# A Two-Helix Minibinder for an Actinomycetota Phosphohydrolase

The target is a phosphohydrolase from Actinomycetota, or possibly one domain of that enzyme. Its binding site spans several helices and their adjoining loops.

Target sequence: MAVLSGAVEAKDPYTAEHENSVADLSVRVAAHLGVDPREQQTIRYAALLHDFGKIAVPAEILNKQGPLDDDEWAVMRRHTIVGAQLLARIPFFEAVHPLVRSAHEHWDGGGYPDGLAGTSIPLGARIILACDALHAMTTDRPYRRRRPLSDALRELQRCSGSQFDPAIVDVLVAEQT

The binder has 63 residues, forming two helices joined by a loop.

Starting design: SLEEEEERLEREFERAMDEFSEIMARKREGDSPEIFEELLRVFERLVRIMARMAEVAEERERQ

In silico complex, binder last:
């Protein structure tokens, strides 16, 4: 169903390279969609910062081998809220923190933390989710080998309309082929 | 110049992001209050750098 299990993605090491790559791709998608440069910069910051709330996730949860149980998932999901709360204290990031909060919402409403669906999810958050998933699938991980780009794009297309905004998936497929 | 300051801020941002990644790797070896404090300090520095980068970008646009 989902492109990657949340447990697998949650265990991945935080790296500046990953965050920068997701940010660069997100801005390219936003530019393709005609998003103005100021909003593109907002999206860039949100992508760079979307996982900073993991500082509050216990290491044993980050390192757990195998699936997270429901209680562990509740703790893991809070990282988006924590990240948004840290940014909300800073007026410069007024436009950024809502994107960080919603960057794990799914198009069909099955995401977190608020269960937003469709266009109730900010556009930048929808872009970041898809770009993060694509980068995650095409990059080697400690617990998972990367997939060929063509396989990753097919998986995004399979999850179009459920996990991912179809318009974003269409742009990613066009940009990557 | 503002362009030179923007370039310097970008390098500072990259260094801070790398430091954050290194401390997160140490966190995976074991949590401690000291590691959490280190992460918060680097996060605060990243925020200051990003805020300054935005100020510089706005000033360049007005010129």
């Amino acid at each position: 169903m989902a492109v990657l299990s949340g447990a697998v993605e949650a265990k991945d090491p935080y790296t500046a390279e990953h965050e920068n790559s997701v940010a660069d791709l997100s801005v390219r998608v936003a530019a393709h969609l005609g998003v103005d440069p100021r909003e593109q910069q907002t999206i860039r910051y949100a992508a760079l910062l979307h996982d900073f709330g993991k500082i509050a996730v216990p290491a044993e949860i980050l390192n757990k081998q195998g699936p997270l149980d429901d209680d562990e998932w509740a703790v893991m999901r809070r990282h988006t809220i924590v990240g948004a709360q840290l940014l909300a204290r800073i007026p410069f990031f007024e436009a950024v923190h809502p994107l960080v909060r919603s960057a794990h919402e799914h198009w069909d409403g099955g995401g977190y933390p608020d269960g937003l669906a469709g266009t109730s999810i900010p556009l930048g958050a929808r872009i970041i989710l898809a770009c993060d998933a694509l980068h995650a699938m095409t990059t080697d991980r400690p617990y998972r080998r990367r997939r060929p780009l063509s396989d990753a794009l097919r998986e995004l297309q399979r999850c179009s309309g459920s996990q991912f905004d179809p318009a974003i998936v269409d742009v990613l497929v066009a940009e990557q082929t | 110049s503002l362009e030179e300051e923007e370039e310097r801020l970008e390098r500072e941002f990259e260094r801070a992001m790398d430091e954050f990644s290194e401390i997160m790797a140490r966190k995976r070896e074991g949590d401690s209050p000291e590691i959490f404090e280190e992460l918060l300090r680097v996060f605060e520095r990243l925020v200051r750098i990003m805020a300054r980068m935005a100020e510089v970008a706005e000033e360049r646009e007005r010129q």

Nothing here rests on binding measurements; every structure and outcome is a prediction. Each step makes one substitution in the binder, starting from the best design so far.

## The second helix

Step 1 is M50L. The binder's Met50 lies against the target's Tyr45, Leu49 and Phe93. Judged against the starting design, the variant's predicted hold is neither firmer nor looser, and Met50 stays. Leucine reaches the same three residues, suggesting that either nonpolar side chain suits this patch.

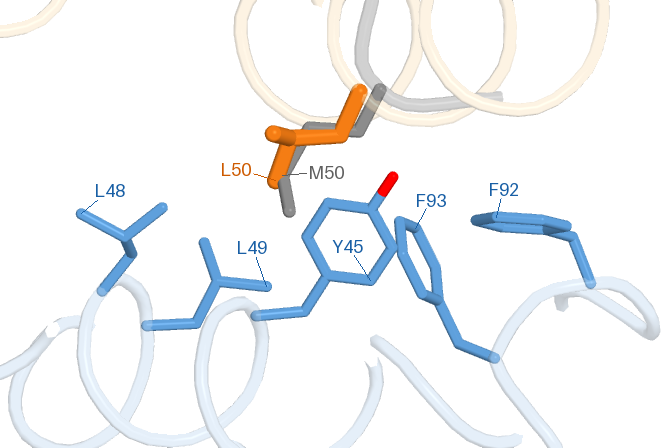
M50L beside target Tyr45, Leu49 and Phe93, with the old side chain gray, the new one orange and target residues blue. The close-ups each come from a single predicted structure, whose polar contacts are dashed; the text follows the consensus of the predictions, so the two can differ.

Step 2, A54R, replaces a small side chain resting on the target's Phe92. Predicted affinity diminishes, and Ala54 stays. Arginine still touches Phe92 but brings its positive charge near the target's Arg38, while the binder's Phe43 loses target Leu86. Charge repulsion is a likely cause.

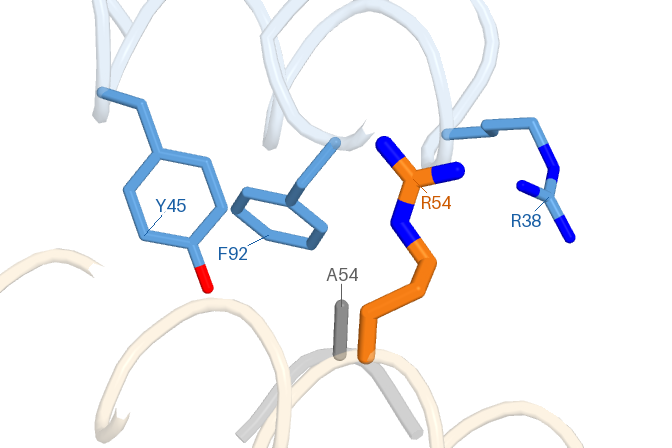
A54R with target Arg38, Tyr45 and Phe92.

Step 3, M50K, returns to the methionine on the target's Tyr45, Leu49 and Phe93. The variant is predicted to bind worse and is dropped. Its placement on the target is too uncertain for contacts to be assigned. A patch that accepts methionine and leucine plausibly resists burying lysine's charge.

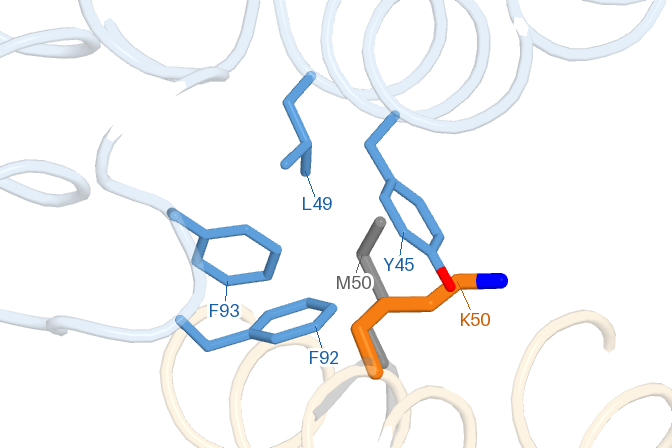
M50K laid onto the earlier design's pose, with target Tyr45, Leu49, Phe92 and Phe93.

Step 4, L39G, removes a side chain that leans on the target's Ile55. The modelled hold is firmer, and Gly39 is carried forward. Glycine hardly meets Ile55, but the binder's Phe36 gains contact with target Ala56. The vacated space may let this part of the helix settle better, though the contacts explain the gain only weakly.

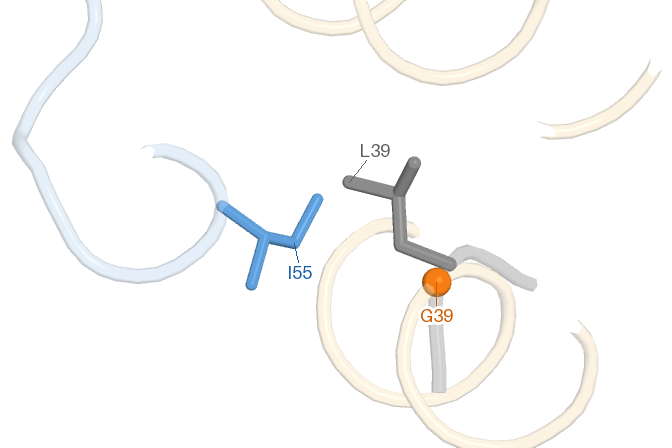
L39G with target Ile55.

Step 5 is F43M, at a ring seated among the target's Phe52, Leu86 and Leu87. Predicted affinity is about level with the best design so far, and Phe43 stays. Methionine keeps Phe52 and Leu86 but loses Leu87; its flexible, nonpolar chain apparently fills enough of the space.

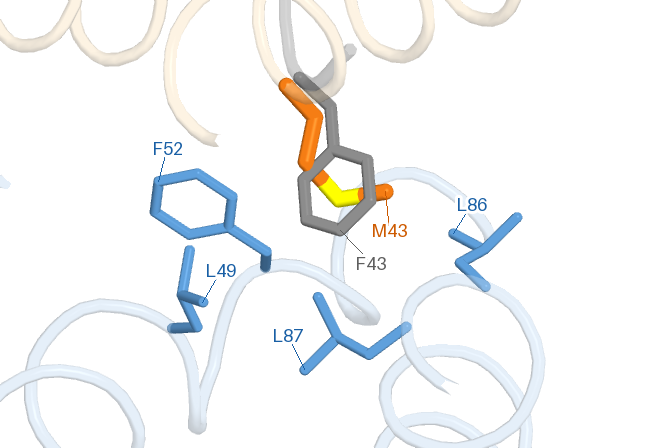
F43M with target Leu49, Phe52, Leu86 and Leu87.

## The first helix

Step 6 is K27Q. The binder's Lys27 hydrogen-bonds to the backbone of target Ile55 and Val57 and lies along Ile55 and Leu62. The variant is expected to bind worse, so lysine stays. Glutamine keeps both bonds and adds one to the backbone of target Lys54, and the binder's Asp31 gains target Pro58, but the Leu62 contact disappears. Lysine's length and charge may matter more than an extra hydrogen bond.

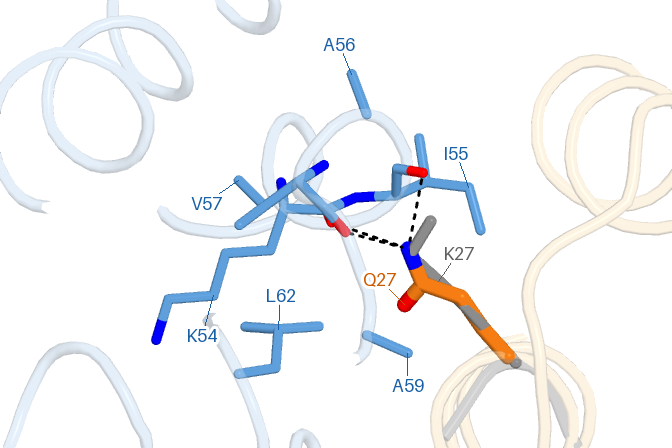
K27Q with target Lys54, Ile55, Val57 and Leu62.

Step 7, F13L, shrinks a side chain that sits on the target's Leu48. Judged against the best design so far, the predicted hold is firmer, and Leu13 is carried forward. The new leucine only grazes target Leu48, which the binder's Met17 and Met50 now contact, and binder Glu10 forms a salt bridge with target Arg44. Met17 gives up target Ala16 and Phe52, and binder Ser21 loses its hydrogen bond to the Ala16 backbone. Removing the ring seems to allow a favorable rearrangement of its neighbors.

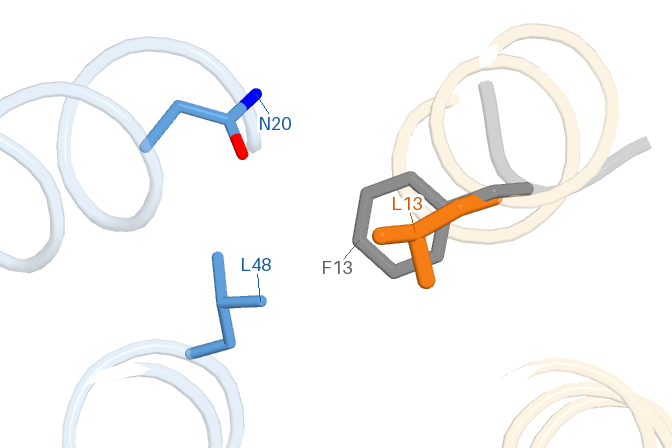
F13L with target Asn20 and Leu48.

Step 8 is R28E. The binder's Arg28 hydrogen-bonds to the backbone of target Lys11, Asp12 and Leu62, bonds with Asn63, and packs against those last two residues. Predicted affinity falls steeply, and arginine stays. Glutamate retains only the packing against Asn63. Arginine can donate hydrogen bonds to several backbone carbonyls at once, which a shorter, negative side chain cannot, and this probably accounts for the loss.

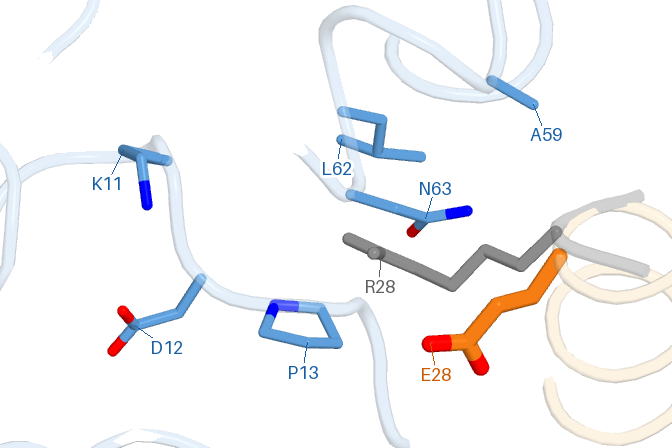
R28E with target Lys11, Asp12, Leu62 and Asn63.

## The flanks of the interface

Step 9, A51I, enlarges a side chain touching the target's Phe92. The variant is predicted to bind about equally, and Ala51 stays. Isoleucine still meets only Phe92. Elsewhere, binder Ser21 regains its bond to the target's Ala16 backbone, while binder Arg28 loses its bond to target Lys11. There seems to be room for the added bulk, but no new partner for it.

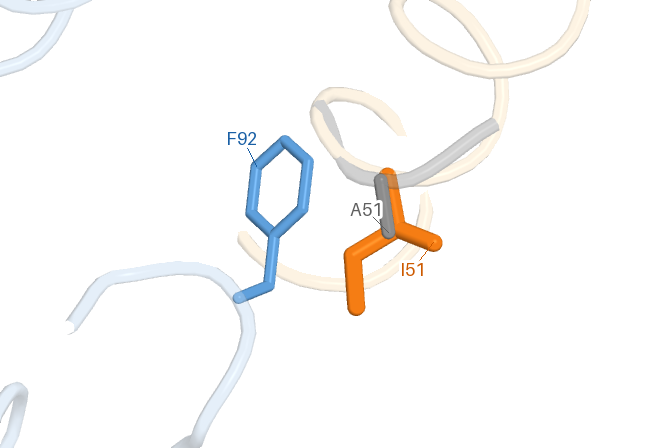
A51I with target Phe92.

Step 10 is E58M, at a glutamate that forms a salt bridge with the target's Arg38. The computed hold is looser, so Glu58 stays. Methionine finds no lasting contact with the target, and losing the charge pair is the simplest explanation.

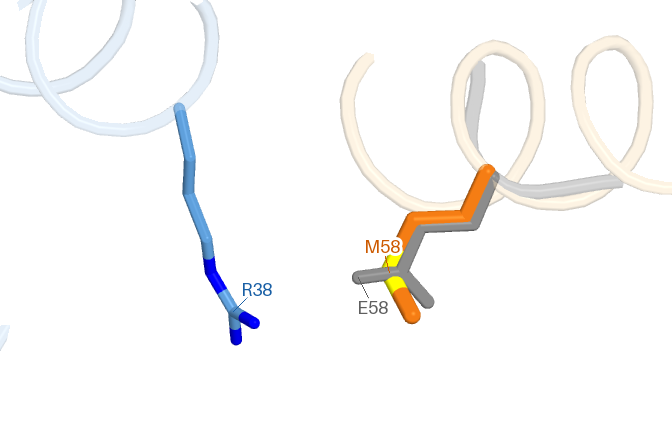
E58M with target Arg38.

Step 11, D18P, changes a first-helix residue that just brushes the target's Ala16. Predicted affinity diminishes, and Asp18 stays. Proline packs against Ala16, and the binder's Met17 and Ser21 renew their contacts with it. Binder Leu46 gains target Phe52, while binder Phe43 loses target Ile90. Proline lacks the backbone amide hydrogen that a helix needs, so strain may outweigh the added contacts.

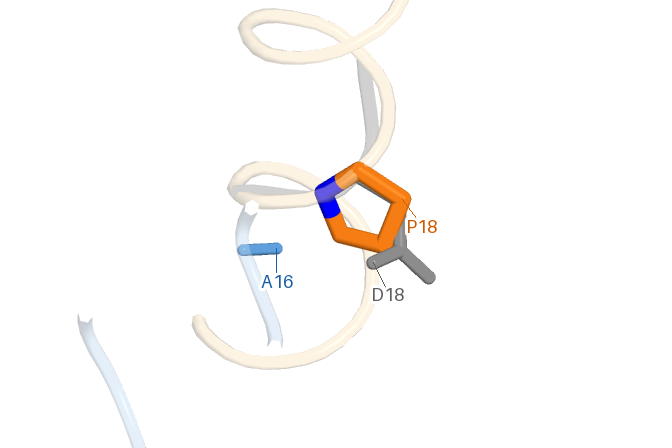
D18P with target Ala16.

Step 12, A51T, revisits the alanine on the target's Phe92. The variant is expected to bind about equally, and alanine again stays. Threonine keeps the same contact. Together with isoleucine, it suggests that this position tolerates modest changes in size and polarity.

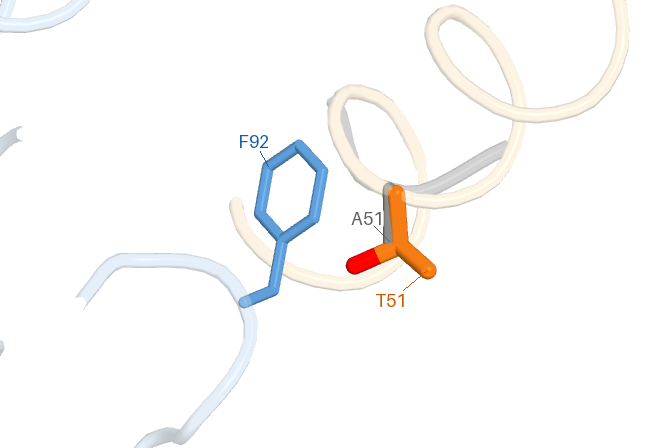
A51T with target Phe92.

## Around the target's Phe52

Step 13 is F43A. In the best design so far, Phe43 touches the target's Phe52, Leu86, Leu87 and Ile90. The predicted hold is much looser, and the substitution is dropped. Alanine reaches only Phe52, although binder Met17 regains target Ala16. A methyl group probably leaves empty a hydrophobic space that phenylalanine or methionine can fill.

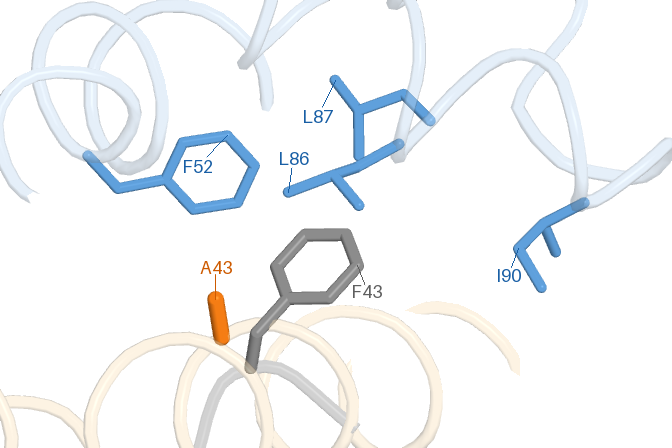
F43A with target Phe52, Leu86, Leu87 and Ile90.

Step 14 is M17Y, where the binder's methionine lies against target Glu19 and Leu48. Predicted affinity drops sharply, and Met17 stays. Tyrosine instead contacts the target's Tyr14, Ala16 and Phe52 and hydrogen-bonds to the Leu48 backbone. Two salt bridges vanish, from binder Glu10 to target Arg44 and from binder Glu58 to target Arg38. The rigid ring may shift the binder enough to break these distant pairs.

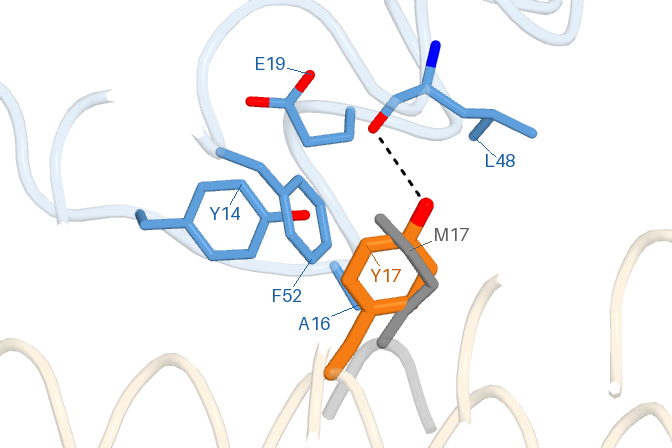
M17Y with target Tyr14, Ala16, Glu19, Leu48 and Phe52.

Step 15, F20R, replaces a ring set against the target's Tyr14, Phe52 and Ile55. The variant is predicted to bind about equally, and Phe20 stays. Arginine loses Ile55 but still lies along both aromatic residues, and it hydrogen-bonds to the backbone of target Asp51 and Phe52. These bonds may offset the lost packing.

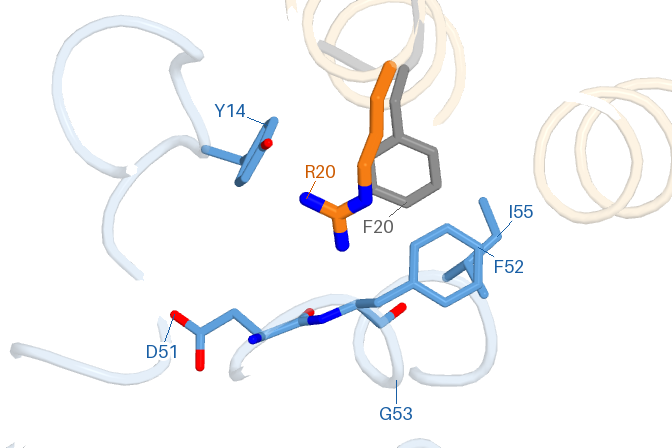
F20R with target Tyr14, Asp51, Phe52 and Ile55.

Step 16 repeats F43M, now with Leu13 present and the ring touching the target's Phe52, Leu86, Leu87 and Ile90. The modelled hold is neither firmer nor looser, and Phe43 stays. Methionine keeps only Phe52 and Leu86. Given the alanine result, nonpolar bulk appears to matter more here than aromaticity.

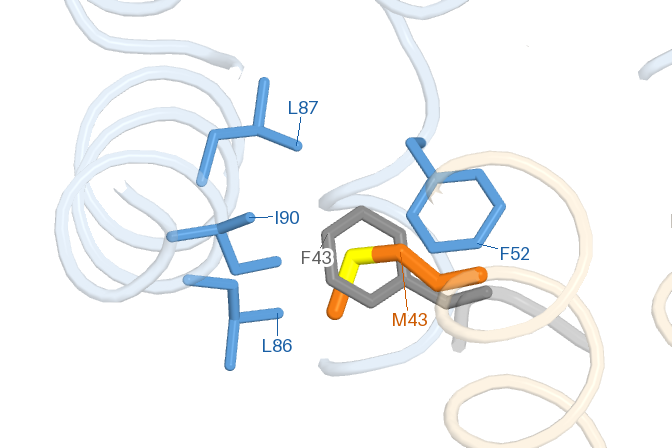
F43M with target Phe52, Leu86, Leu87 and Ile90.

## Two loops of the target

Step 17 is V47W. The binder's Val47 contacts Ile90 and Phe93 in a target loop. Predicted affinity improves over the best design so far, and Trp47 is carried forward. Tryptophan keeps both contacts and adds target Phe92, while binder Phe43 gains target Phe93. The broad indole ring probably covers this aromatic surface more fully than valine does.

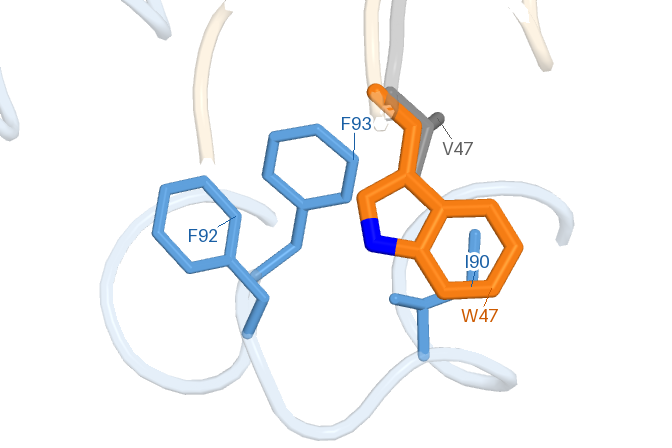
V47W with target Ile90, Phe92 and Phe93.

Step 18 is D31E, in the binder's loop. Asp31 touches the target's Ala59, hydrogen-bonds to its backbone and sits near the like charge of target Glu60. The variant is expected to bind about equally, and Asp31 stays. Glutamate keeps the hydrogen bond but loses both the packing and the closeness to Glu60, effects that may cancel.

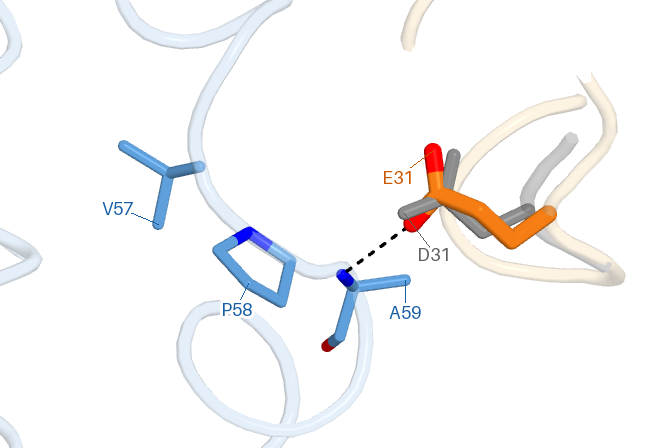
D31E with target Val57, Pro58 and Ala59.

## The interface as a whole

The best design overall carries F13L, L39G and V47W. It is predicted to bind far better than the starting design, with a confidently modelled interface.

Final design: SLEEEEERLERELERAMDEFSEIMARKREGDSPEIFEEGLRVFERLWRIMARMAEVAEERERQ

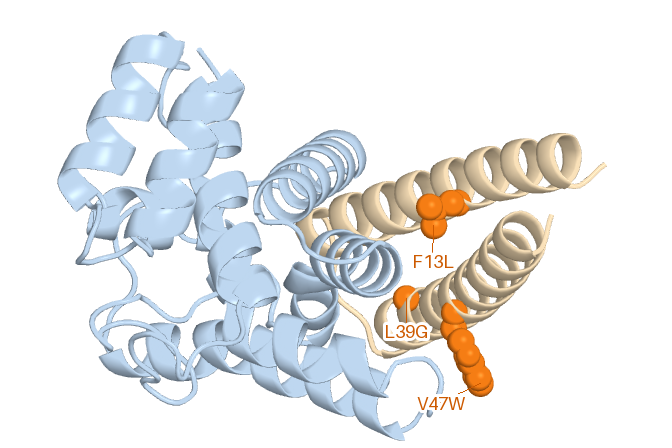
The final complex, with the target pale blue, the binder pale orange and side chains that differ from the start as orange spheres.

The predictions favor a nonpolar face on the binder's second helix. Position 43 needs phenylalanine or methionine near the target's Phe52, and position 47 benefits from tryptophan against target Ile90, Phe92 and Phe93. Position 50 suits methionine or leucine beside target Tyr45 and Leu49. On the first helix, the models favor methionine at 17 and accept phenylalanine or arginine at 20. Smaller residues do better at 13 and 39, while 31 and 51 tolerate the modest changes tried.

Around this core, the predictions favor Arg28 and Lys27 for hydrogen bonds to the target's backbone, and Glu58 opposite the target's Arg38; binder Glu10 forms a similar pair with target Arg44. Above all, they argue against glutamate at binder position 28, alanine at 43 and tyrosine at 17. They also disfavor positive charge at 50 or 54, proline at 18, glutamine at 27 and giving up the salt bridge at 58.